# Interface edits in an antibody Fv against a CBS domain-containing protein

The target was a CBS domain-containing protein from Mesorhizobium.

Target sequence (residues cited without a prefix): MKSQAVLKPLTTARELVEAAIHFIPVGSIVSVRDIVAAVRKADPDLQVTDCELVETIMDRATLHGQFVCFDLRQV

Starting Fv (heavy chain H: and light chain L:, each numbered sequentially): VH: QVQLQESGPGLVKPSETLSLTCTVSGFSRGINIIHWVRQAPGKGLEWLGVIVNGVNTNYNTPFTSRLTISVDTSKNQFSLKLSSVTAADTAVYYCARSSPDGLPHWGQGTLVTVSS VL: EIVLTQSPDFQSVTPKEKVTITCRASQSVSSYLHWYQQKPDQSPKLLIKHVSTLVSGIPSRFSGSGSGTDFTLTINSLEAEDAATYYCQQGNTLPLTFGQGTKLEIK

All structures and changes in binding were computed, not measured.

## The surface around target H22 and F23

The first candidate combined H:V50→Y and H:P100→H. H:V50 had rested against target F23, and H:P100 against E18, A19 and H22. The pair was a predicted loss for binding. No reliable complex emerged, so crowding by the larger rings was only a possible explanation.

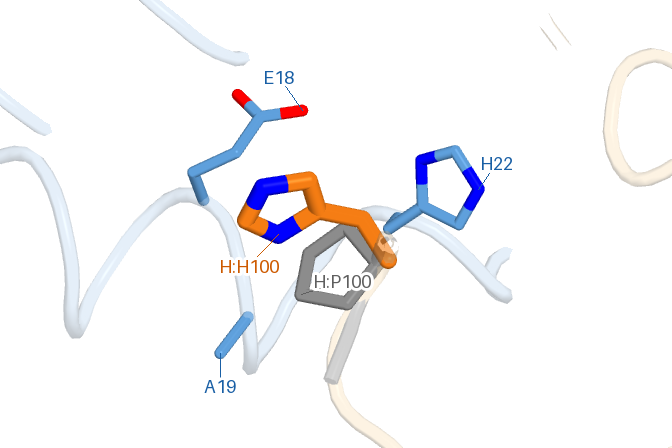
H:P100→H overlaid on the parent's pose near E18, A19 and H22, with the old side chain gray, the new one orange and target residues blue. Throughout, dashed lines are the polar contacts of just the one model drawn; some don't hold up in repeat predictions, and the text doesn't count them.

H:S99→T changed a CDR-H3 serine that only grazed F23. Tighter binding was computed, and this candidate became the parent. Threonine also only grazed F23, so the contacts did not explain the gain; its branched side chain may have steadied the loop.

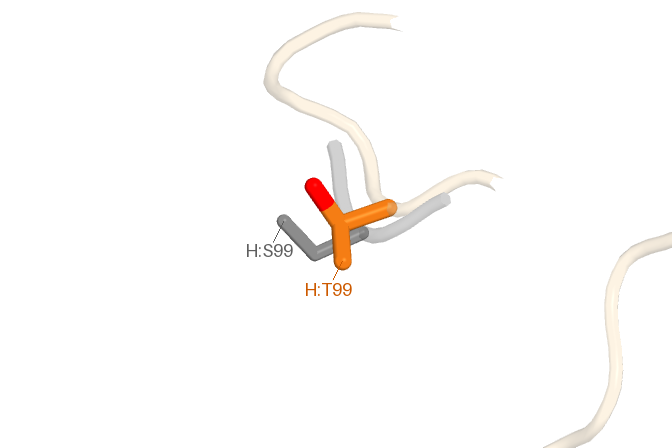
H:S99→T, with no target residue close enough to draw.

H:N58→M came with L:Y32→S. The asparagine had hydrogen-bonded to the F23 backbone and touched P25, while the tyrosine lay against H22. These edits left a far weaker predicted binder, which could not be placed with confidence. Methionine lacks the amide donor and serine the ring, so either loss could have been responsible.

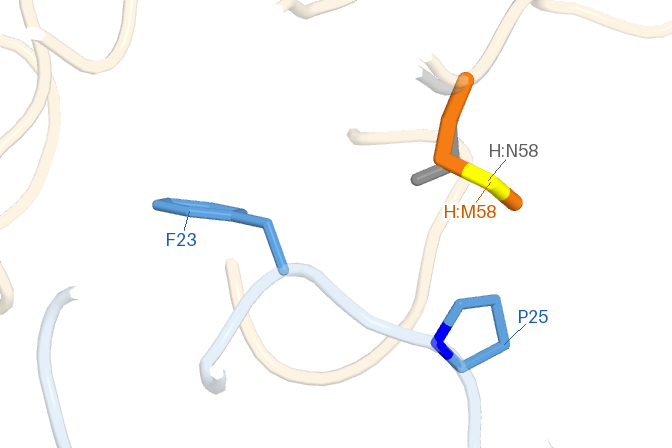
H:N58→M overlaid on the parent's pose beside F23 and P25.

## CDR-H2 and its neighboring loops

H:N56→I alone replaced a residue lying against I24. It was a heavy predicted loss and gave no dependable binding geometry. A rigid, branched hydrocarbon probably fitted poorly here, despite its nonpolar neighbor.

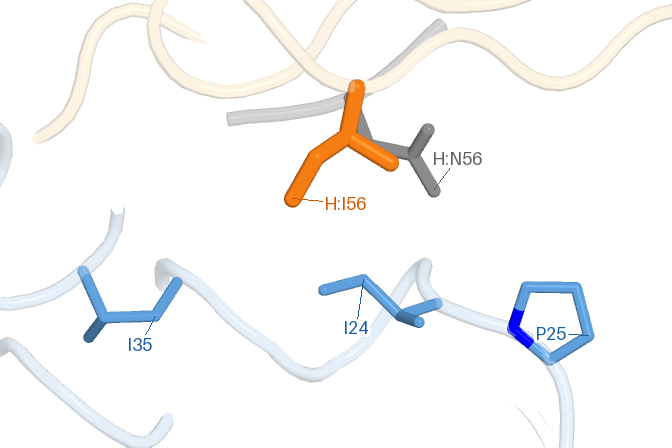
H:N56→I with I24, P25 and I35.

The next candidate paired H:N56→S, at that same I24 contact, with H:G54→A, where glycine skimmed D34. Computed binding was essentially unaltered, and the parent was kept. Both contacts persisted, suggesting that small side chains were tolerated at both positions.

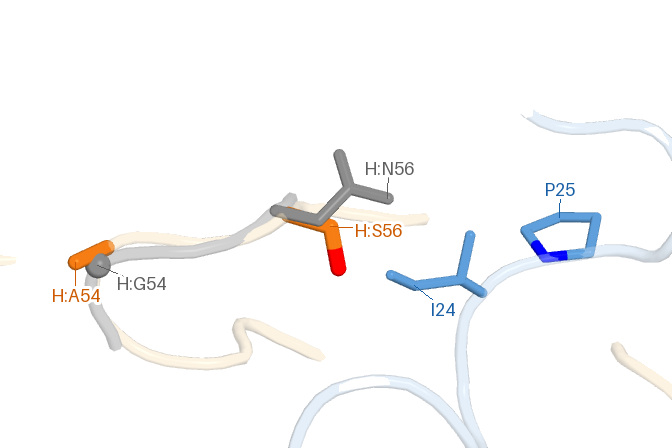
H:N56→S and H:G54→A with I24 and P25.

H:I31→V shortened a side chain touching A20, while L:L96→H replaced one touching F23. Together they left a much weaker binder in the prediction, with no trustworthy pose. Reduced nonpolar contact at H:31 or a polar ring beside F23 could each have contributed.

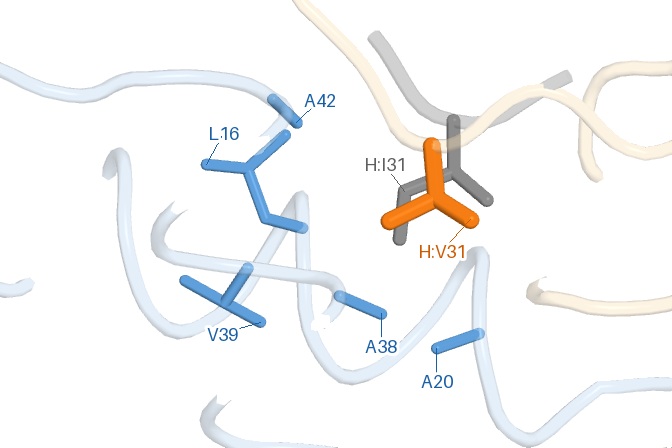
H:I31→V among L16, A20, A38, V39 and A42.

H:N53→D and H:S98→G altered residues with marginal contacts, the first to A38 and K41 and the second to F23. The pair was a predicted win and was carried forward. H:D53 formed a salt bridge with K41, whereas H:G98 made no lasting contact. Elsewhere, H:R29 gained a bridge to D45, H:I31 reached A19 and A38, and H:P100 lost A19. Charge pairing with the lysine was a plausible cause, although neither edit was tested alone.

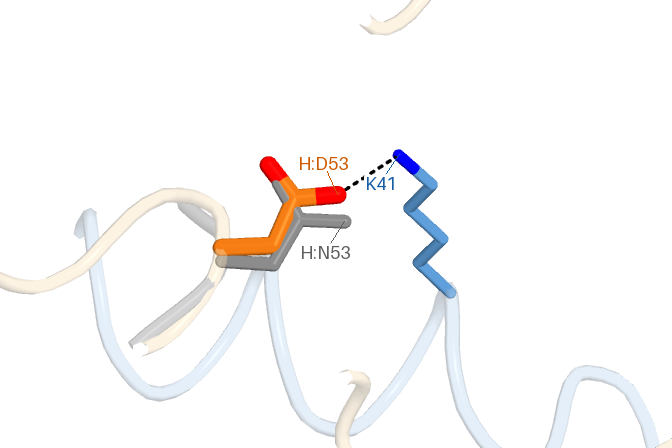
H:N53→D beside K41.

H:V52→L was combined with L:G91→D. The valine had contacted A20 and F23, and the glycine backbone had hydrogen-bonded to H22. Weaker binding was computed. L:D91 added a hydrogen bond to H22, but H:L52 kept only A20, H:P100 lost F23 and H:V55 lost I24. The longer leucine may have disturbed the fit around F23, or the aspartate may have been costly to bury.

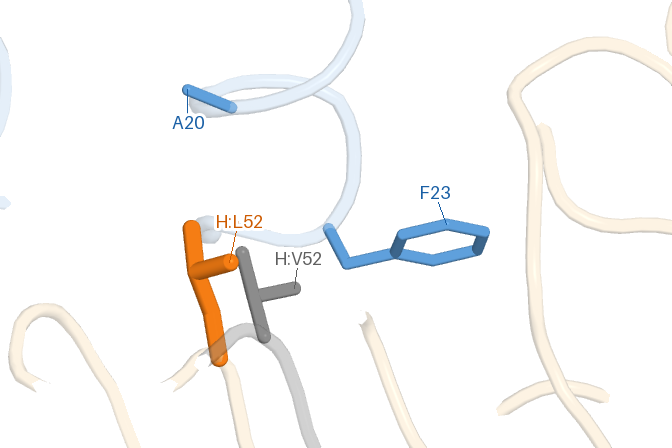
H:V52→L with A20 and F23.

## The charged rim and adjacent packing

H:R29→L removed an arginine bridged to D43 and D45, while H:V55→I enlarged a residue touching I24 and I35. The edits left an about equally good predicted binder and were not retained. H:L29 had no persistent partner, whereas H:I55 additionally reached D34 and A38. Either the added packing offset the lost bridges, or those bridges contributed little.

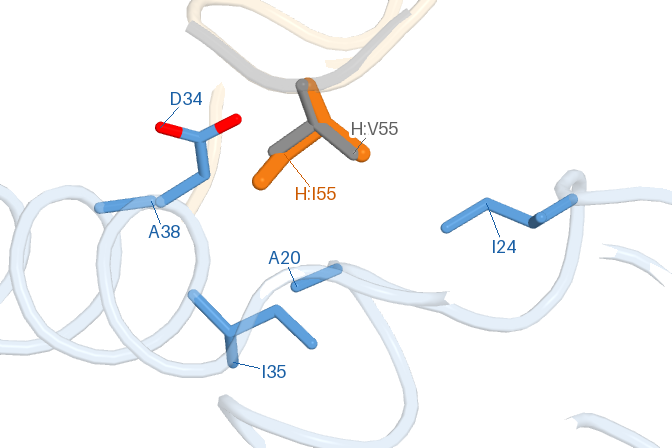
H:V55→I among A20, I24, D34, I35 and A38.

H:G54→E, at the faint D34 contact, accompanied H:P100→S, where proline sat against H22 and F23. The prediction counted this as a loss. H:E54 bridged to K41, but H:D53 lost its own bridge to that lysine, and H:S100 traded packing for hydrogen bonds to H22. The new polar contacts apparently replaced existing interactions without making up for them.

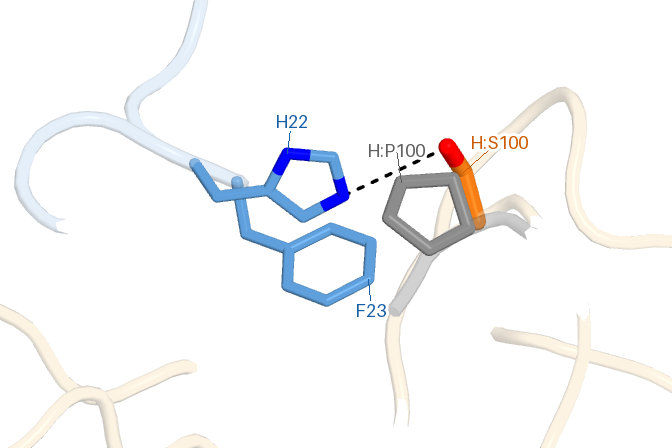
H:P100→S near H22 and F23, with the parent overlaid on the candidate's pose.

H:G30→E and H:V52→G changed a glycine whose backbone bonded to that of A42 and the valine adjoining A20 and F23. Computed binding fell sharply, and the pose was uncertain. Deleting the valine side chain may have left a cavity, while glutamate may have strained CDR-H1 or been repelled by the acidic D43 region.

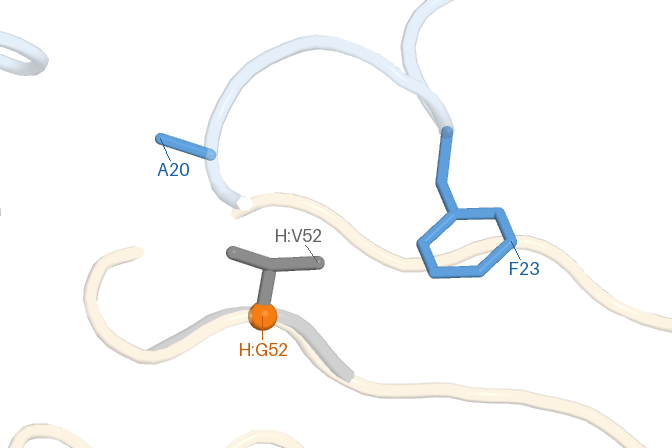
H:V52→G overlaid on the parent's pose beside A20 and F23.

H:R29→T, at the bridges to D43 and D45, was paired with L:N92→D, where the backbone had bonded to H22. Predicted binding was left about as good as before, and the parent stood. Neither new residue held a stable contact, and H:P100 shifted from F23 toward E18 and A19. This supported the inference that the arginine's bridges added little, as is common for solvent-exposed charge pairs.

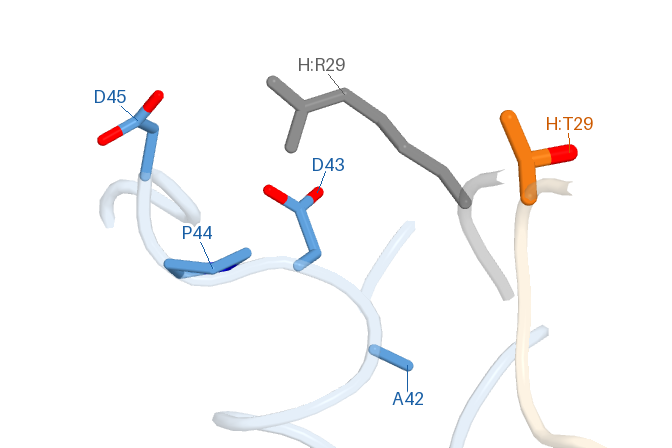
H:R29→T with A42, D43, P44 and D45.

## CDR-L3 and the heavy-chain contacts with the helices

L:N92→L was tested alone at the same backbone bond to H22. It was predicted to be neutral and was not adopted. The bond survived, consistent with an interaction that did not require the asparagine side chain.

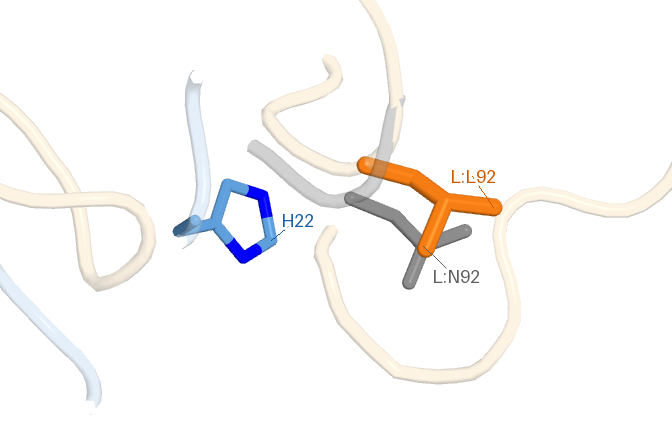
L:N92→L beside H22.

H:N56→S returned, now with L:G91→I. In the parent, H:N56 hydrogen-bonded to the F23 backbone, and the L:G91 backbone to H22. The calculation gave tighter binding, and both edits entered the parent. H:S56 settled against I24, L:I91 kept the H22 bond while adding contact with F23, and L:L94 reached P25. L:N92 lost its H22 bond and H:R29 its D45 bridge. Because the serine had earlier appeared in a neutral pair, extra nonpolar cover of F23 seemed the likelier cause, though this was not isolated.

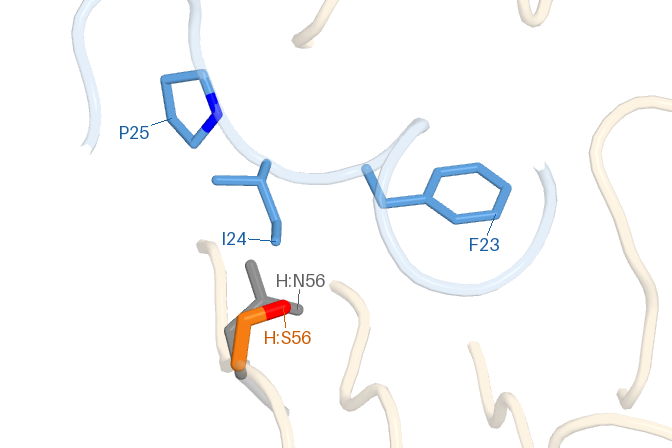
H:N56→S with F23, I24 and P25.

H:V55→A trimmed the contact with I24 and I35, and L:N92→S changed a residue that now only brushed H22. The pair left a far weaker predicted binder. H:A55 scarcely reached A20 and I35, H:I31 lost A38 and V39, and L:S92 remained peripheral. Since L:92 had tolerated other edits, lost hydrophobic bulk at H:55 was the more probable cause.

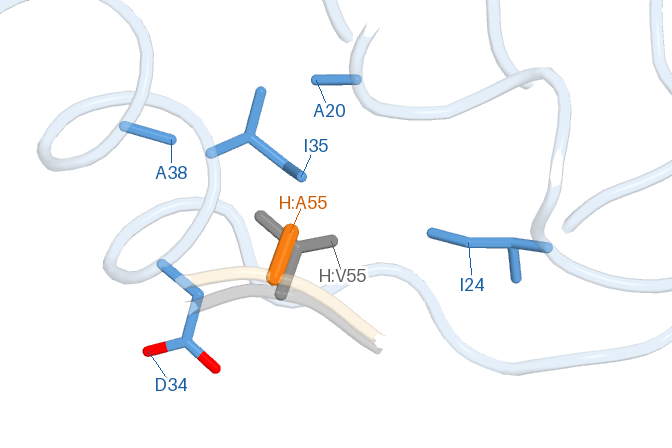
H:V55→A among A20, I24, D34, I35 and A38.

H:G30→Y and H:G54→R replaced glycines in light contact with the target, the former at L16 and A42 and the latter at D34. This was a large predicted loss. H:Y30 leaned on L16, and H:R54 bridged to D34 and touched A37 but approached the like-charged target R33. Meanwhile, H:I31 lost A20, H:V52 lost F23 and H:N58 lost its bond to the F23 backbone. The added bulk, perhaps with charge repulsion, appeared to pry apart the central contacts.

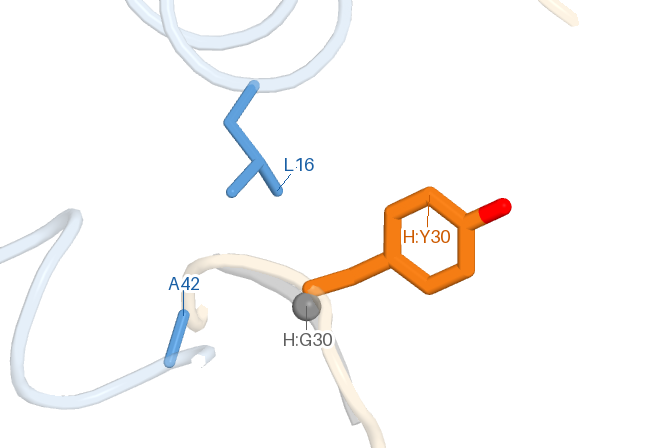
H:G30→Y with L16 and A42.

## The assembled interface

The best-ranked design carried H:N53→D, H:N56→S, H:S98→G, H:S99→T and L:G91→I. Its interface was modelled with confidence, and it was predicted to bind far better than the starting Fv.

Its sequence was: VH: QVQLQESGPGLVKPSETLSLTCTVSGFSRGINIIHWVRQAPGKGLEWLGVIVDGVSTNYNTPFTSRLTISVDTSKNQFSLKLSSVTAADTAVYYCARGTPDGLPHWGQGTLVTVSS VL: EIVLTQSPDFQSVTPKEKVTITCRASQSVSSYLHWYQQKPDQSPKLLIKHVSTLVSGIPSRFSGSGSGTDFTLTINSLEAEDAATYYCQQINTLPLTFGQGTKLEIK

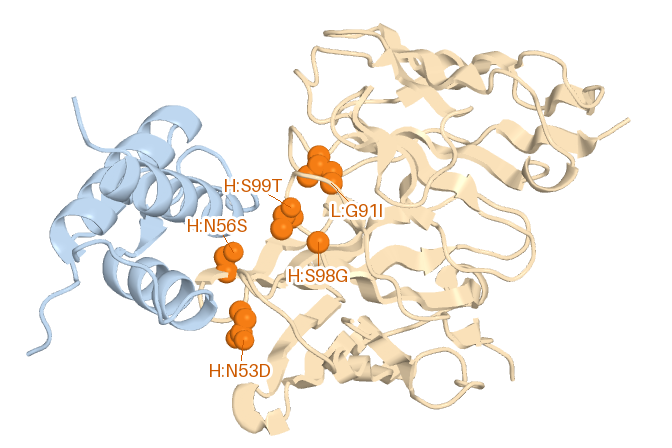
The whole final complex, with the target pale blue, the binder pale orange and side chains that differ from the start as orange spheres.

The predictions favored a close, largely nonpolar enclosure of target F23, formed by H:I33, H:H35, H:V50, H:V52, H:P100, L:I91, L:L94 and L:L96. Beside it, H:N58 bonded to the F23 backbone, while the L:Y32 ring and the L:91 backbone held H22. Branched aliphatic residues suited the adjoining surface: isoleucine at H:31 against the helices, and valine or isoleucine at H:55 against I24 and I35. Also favored were aspartate at H:53 facing K41 (introduced with glycine at H:98), threonine at H:99, and serine or asparagine at H:56. H:29 and L:92 were comparatively permissive.

The predictions argued against isoleucine at H:56. From paired edits, and so less certainly, they also disfavored large residues at H:30 and H:54, resizing H:V50 or H:V52, shrinking H:I31 or H:V55, replacing H:N58 or L:Y32, and bringing polar groups into the F23 enclosure. New salt bridges or hydrogen bonds did not improve predicted binding when that central packing was disturbed.